Student: How does a binder cover an oily helical surface while accommodating the charged residues around its rim? The target is a sugar diacid recognition domain-containing protein from Gammaproteobacteria.

Target: MKITPELAQAIVQRAIKIINNVLNVMDEQGYIIASTDSSRLHQRHEGAILAMSERRIIEINSDMQNNMHGVKPGVNLPIFFKEKAIGVIGISGQLDEVRQYGELVRMAAEMTVEHAFELNSCS

Starting minibinder: MTRIEEYIEVLQRLLRVLRRKRARARRRIRESGEEGRKIPALLYWVYTLMINAVERRIRRLRAAREEDLDPEDFRAFVRRLRDNIRIIDEIEA

Tutor: It needs nonpolar side chains that fit the surface and polar ones suited to the edges. Every structure and binding effect here is computed, not measured. Each variant is compared with the template, the best design so far.

Student: Binder Arg28, Ala41 and Ala76 only graze the target. Can I order R28K, A41N and A76P without losing binding?

Tutor: No, predicted binding drops. Positions 28 and 41 lose contact. Pro76 packs against target Lys82 and Glu83, but proline may strain the binder's third helix.

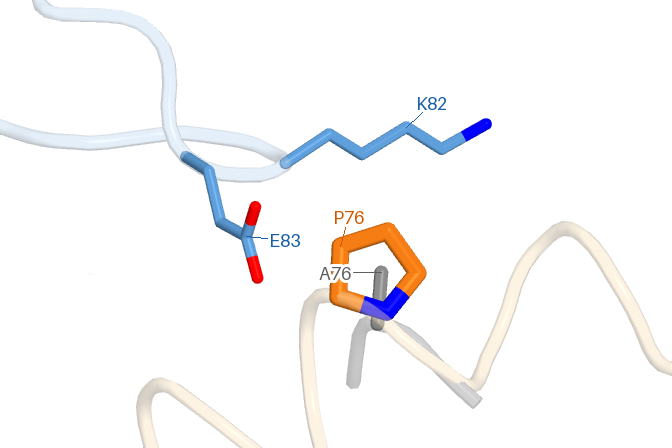
A76P beside target Lys82 and Glu83, with the old side chain gray, the new orange and target residues blue. Dashes in these pictures mark polar contacts in a single prediction; the text counts only contacts that most of the models share.

Student: Binder Asp73 pairs with target Lys82, Phe77 contacts Phe81, Lys82 and Phe117, and Asn84 meets Met107. Following D73Q, F77A and N84Y, how does binding compare?

Tutor: It is predicted to be comparable, so the template stays. The salt bridge and Phe77's packing vanish, but Tyr84 adds target Met111 and a hydrogen bond to Glu110, perhaps compensating.

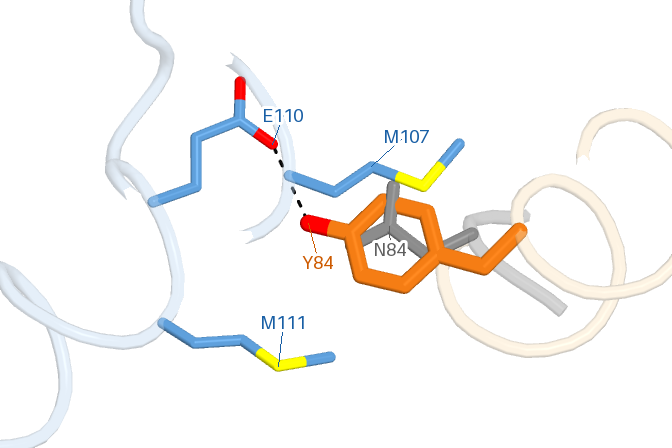
N84Y with target Met107, Glu110 and Met111.

Student: Binder Leu42 sits against target Ile18, Ile19 and Tyr101, Val54 against Met111, and Ala76 near Lys82. Are L42F, V54A and A76S worth it?

Tutor: Probably: a gain is predicted, and this becomes the template. Phe42 additionally reaches target Val105, while Ala54 and Ser76 make only glancing contact. Fuller packing may help, though no mutation is isolated.

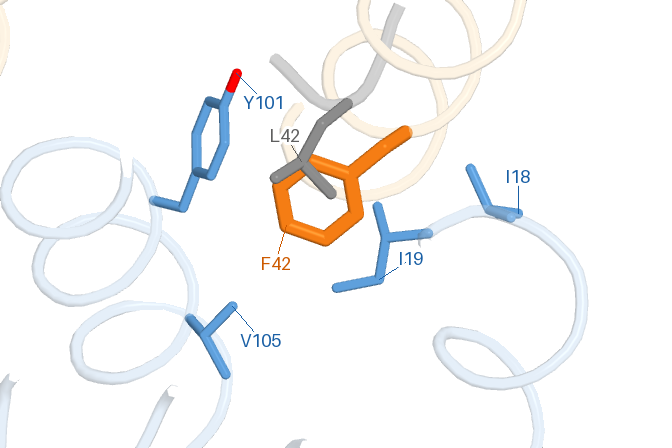
L42F with target Ile18, Ile19, Tyr101 and Val105.

Student: Binder Asn52 and Leu81 have no lasting target contact. Should N52D and L81H be avoided?

Tutor: Not necessarily; they are predicted to be neutral, and the template stays. His81 meets target Met111 and hydrogen-bonds to Glu114, without evident benefit.

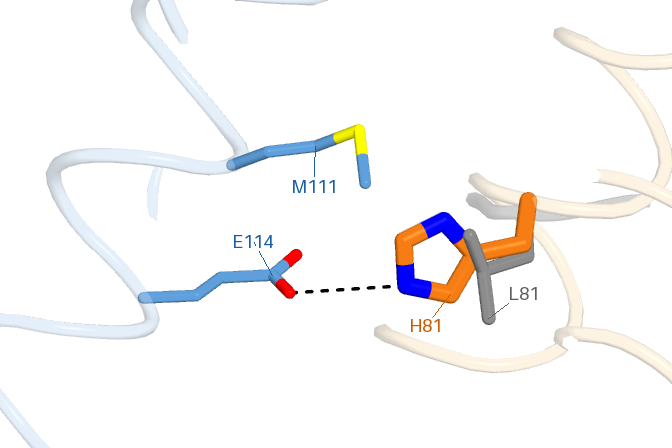
L81H with target Met111 and Glu114.

Student: Binder Leu18 is also out of contact. Would L18A with L81H bind less well?

Tutor: No, about as well in the prediction, so neither is kept. His81 makes the same contacts, which may merely replace bonds to water.

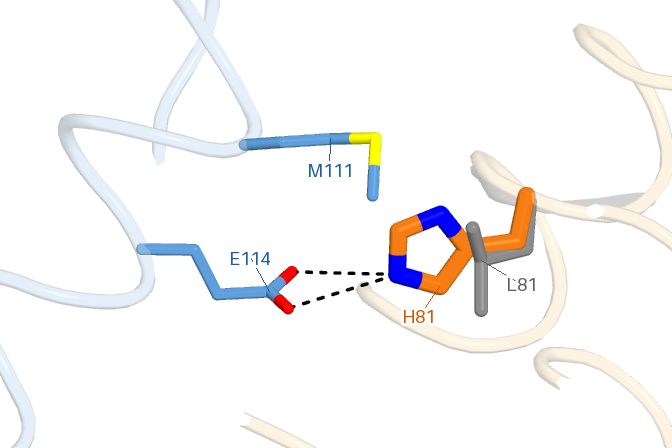
L81H, in the variant with L18A, beside target Met111 and Glu114.

Student: Binder Phe77 lies against target Phe81, Lys82, Glu114 and Phe117, Arg80 pairs with Glu110, and Ala93's backbone bonds to Gln100. Can I safely order F77L, R80A and A93K?

Tutor: No, binding is expected to drop. Leu77 just brushes target Glu114, and the other two lose contact. These losses may add up, with nothing to offset them.

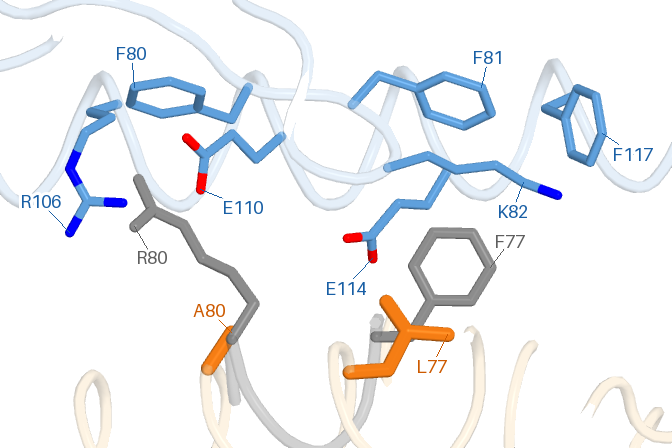
F77L and R80A near target Phe81, Lys82, Glu110 and Phe117.

Student: Binder Leu49 touches target Ala108, and Arg57 forms salt bridges with Glu114 and Glu118. How does binding compare after L49Y and R57Q?

Tutor: Predicted binding is similar, and the template stays. Gln57 hydrogen-bonds to target Glu118, while Tyr49 adds Arg14 and a hydrogen bond to Thr112, possibly offsetting the lost charge pairs.

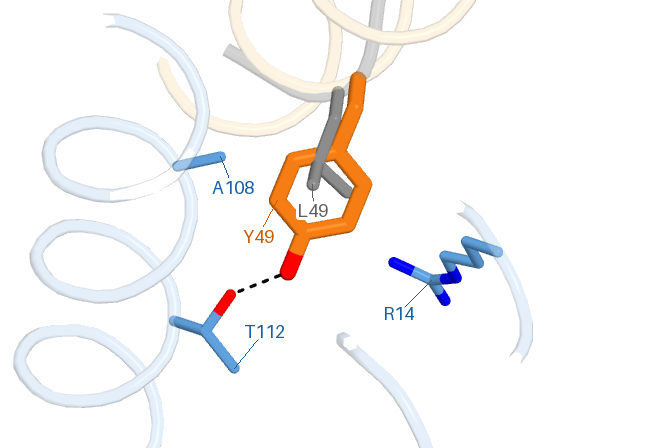
L49Y with target Arg14, Ala108 and Thr112.

Student: Binder Leu43 grazes target Leu104, Ala54 grazes Met111, and Arg56 rests on His115. Are L43W, A54G and R56F worthwhile?

Tutor: Not for binding; no change is expected, so the template stays. Trp43 packs against target Tyr101 and Leu104, and Phe56 against His115 and Leu119. Glycine's helix cost and a lost salt bridge from binder Arg60 may cancel that.

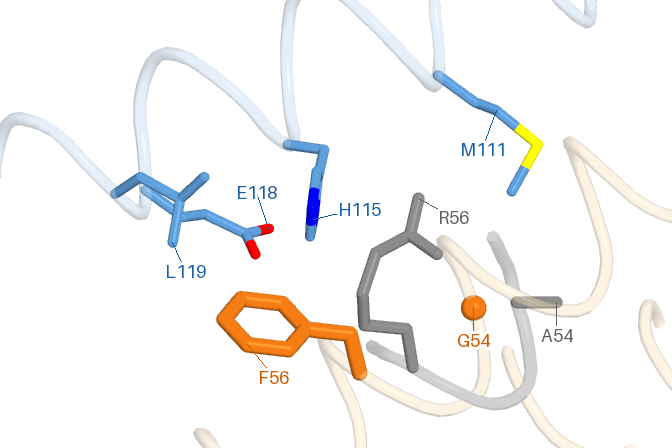
R56F and A54G near target Met111, His115, Glu118 and Leu119.

Student: Binder Arg57 and Arg80 pair with target glutamates, and Ile87 contacts Glu103 and Met107. Should R57N, R80W and I87T be avoided?

Tutor: Yes, predicted binding falls sharply. Asn57 loses contact, and Thr87 retains only target Met107. Trp80 hydrogen-bonds to Glu110 and meets Met111, apparently too little to replace the lost salt bridges and packing.

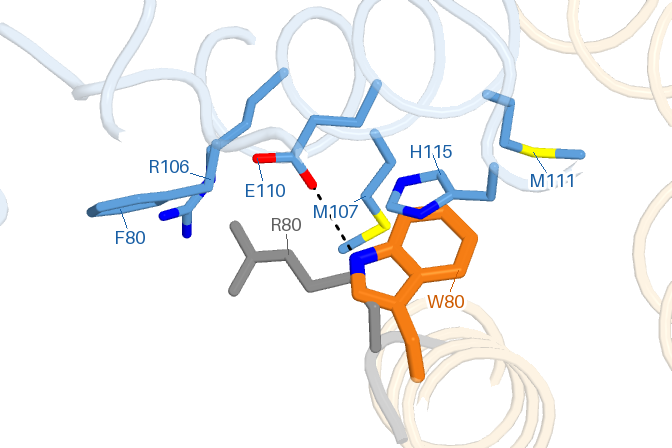
R80W near target Met107, Glu110 and Met111.

Student: Binder Ile88 touches target Met107, and Ala93's backbone bonds to Gln100. Would I88V with A93D bind less well?

Tutor: No, modelled binding is about equal, and the template stays. Val88 still reaches target Met107. Asp93 loses its hydrogen bond, suggesting that this terminal contact is dispensable.

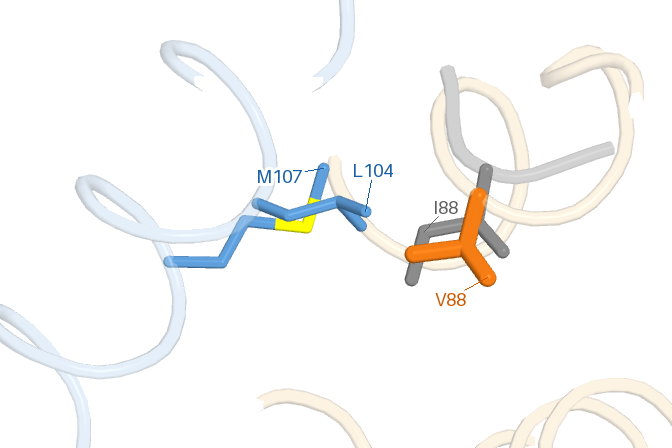
I88V with target Leu104 and Met107.

Student: Binder Phe42 contacts target Ile18, Ile19, Tyr101 and Val105, while Ser76 skims Lys82 and Glu83. Can I order F42L and S76A without losing binding?

Tutor: No, binding likely drops. Ala76 packs against target Lys82, but Leu42 misses Val105, so the ring may fill this arrangement better.

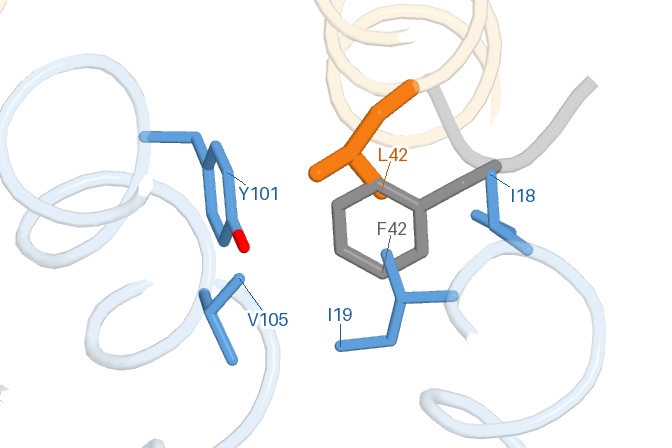
F42L with target Ile18, Ile19, Tyr101 and Val105.

Student: Binder Leu43 hardly reaches target Leu104, and Leu81 has no steady partner. Following L43I and L81H, how does binding compare?

Tutor: It is predicted to be better, making this the template. Ile43 packs against target Tyr101 and Leu104, and His81 again meets Met111 and Glu114. The earlier neutral His81 variants point toward Ile43, perhaps through fit, since tryptophan reached the same residues without an overall gain.

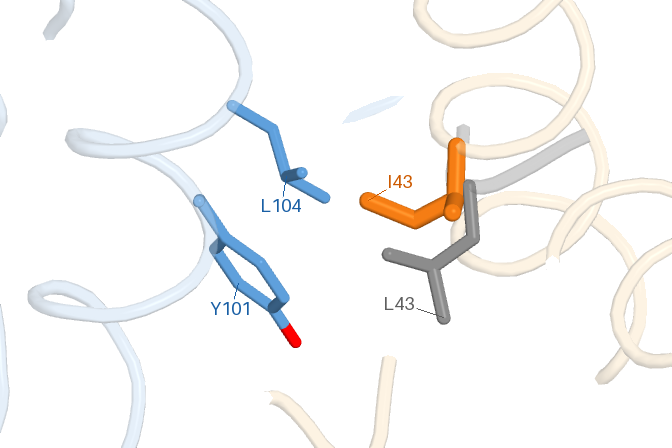
L43I with target Tyr101 and Leu104.

Student: Binder Lys38 touches target Ile18, Val46 sits on Leu104 and Val105, and Asn84 contacts Arg106 and Met107. Are K38Y, V46W and N84W worth it?

Tutor: Probably not; a large loss is predicted. Tyr38 only skims target Ile18, and Trp84 bonds to Glu110. Trp46 leaves Leu104 for Ala15, Val105 and Ala108, and may be too bulky for the interface's centre.

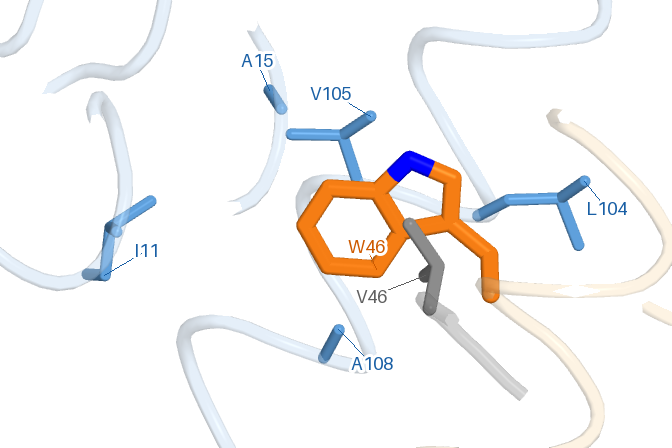
V46W near target Ala15, Leu104, Val105 and Ala108.

Student: Binder Asp68 lies in a loop without target contact, and Ile87 meets target Glu103 and Met107. Should D68S and I87V be avoided?

Tutor: Yes, computed binding drops steeply. Val87 loses target Glu103, and binder Phe77 loses packing too. Both variants shortening Ile87 fare badly, suggesting its reach matters, though neither isolates it.

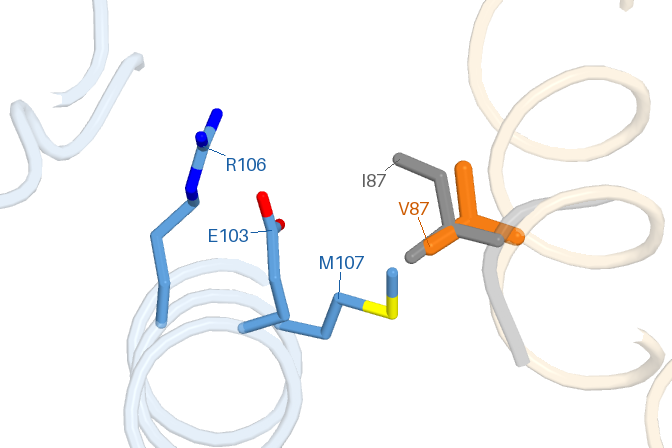
I87V near target Glu103, Arg106 and Met107.

Student: Binder Val46 and Met50 cover target Leu104, Val105, Met107, Ala108 and Met111, and Arg56 bonds to His115. Would V46F, M50E and R56N bind less well?

Tutor: Yes, far less well in the prediction. The binder docks differently, with Phe46 on target Leu50 and Ile58, Glu50 barely engaged and Asn56 free. Bulk and buried charge probably spoil the original fit.

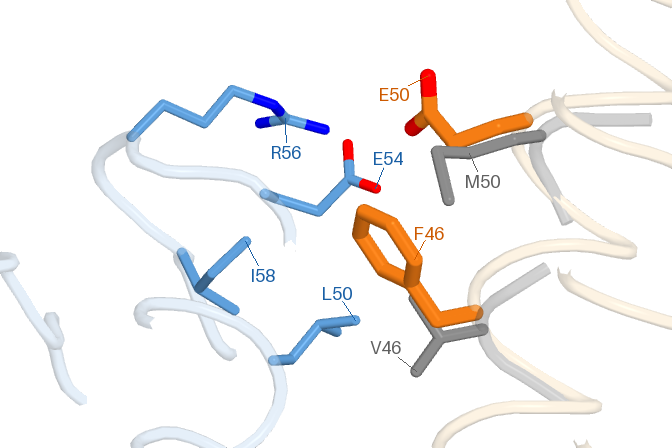
V46F and M50E near target Leu50, Glu54, Arg56 and Ile58, with the old binder laid onto the new pose.

Student: Binder Tyr47 touches target Leu104, and Arg57 pairs with Glu118. Can I safely order Y47F and R57N?

Tutor: No, a large drop is predicted. Phe47 keeps target Leu104, while Asn57 trades the salt bridge for a hydrogen bond to His115. Asparagine may be too short to reach Glu118, as glutamine could, though the lost tyrosine hydroxyl may also matter.

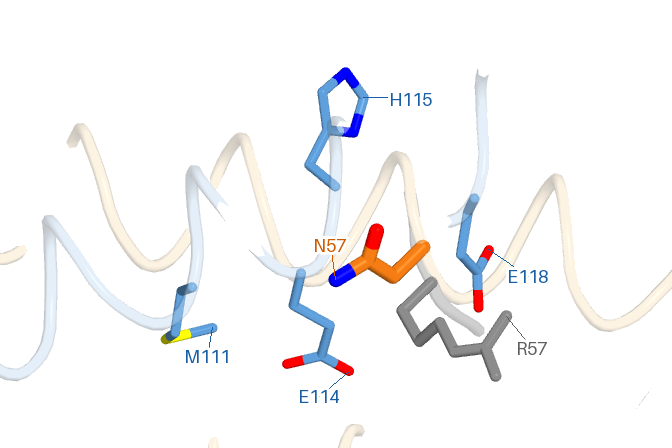
R57N near target Glu114, His115 and Glu118.

Student: Binder Phe42 contacts target Ala15, Ile18, Ile19 and Val105, and Arg60 grazes Glu118 and Leu119. Following F42L and R60K, how does binding compare?

Tutor: It is predicted to be far better, and this becomes the template. The binder shifts: Leu42 meets target Ile18, Ile19, Tyr101 and Leu104, while Lys60 has no steady contact. F42L earlier accompanied a loss, so its value probably depends on the surrounding residues and pose. The contacts alone don't explain so large a gain.

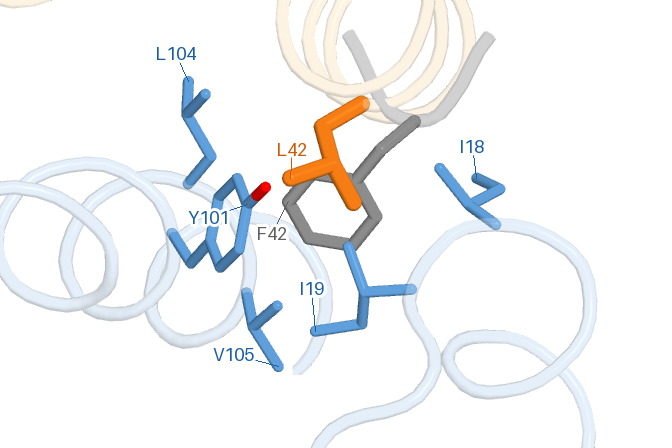
F42L with target Ile18, Ile19, Tyr101, Leu104 and Val105, with the old binder laid onto the new pose.

Student: Which design is best overall?

Tutor: That one, carrying L43I, V54A, R60K, A76S and L81H. It has a confidently modelled interface and far better predicted binding than the start.

Final sequence: MTRIEEYIEVLQRLLRVLRRKRARARRRIRESGEEGRKIPALIYWVYTLMINAAERRIRKLRAAREEDLDPEDFRSFVRRHRDNIRIIDEIEA

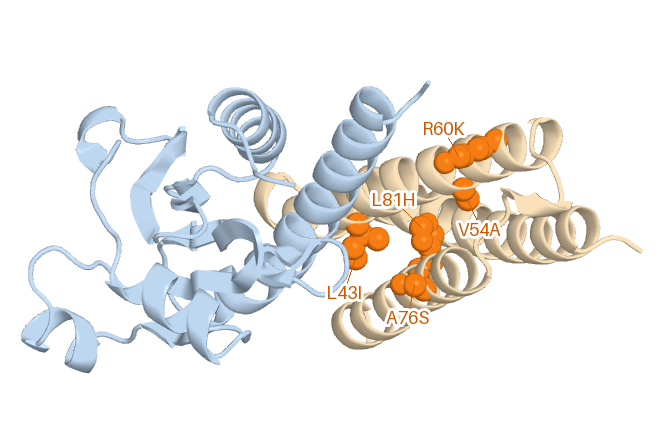
The final complex, with the target pale blue, the binder pale orange and side chains differing from the start as orange spheres.

Student: So what does this target want?

Tutor: The predictions favor a well-fitted nonpolar core. Binder Ile39, Leu42, Ile43, Trp45, Val46, Leu49 and Met50 cover the patch around target Ile18, Tyr101, Leu104, Ala108 and Met111, while binder Ile87, Ile88 and Ile91 cover target Leu104 and Met107. At the rim, they favor long positive side chains, with binder Arg56 and Arg80 pairing with target Glu118 and Glu114 in the final pose.

They disfavor variants with aromatics at binder position 46, negative charge at 50, asparagine at 57, proline at 76 or shorter residues at 87, although each came with other mutations. Extra contacts alone often bring no predicted gain.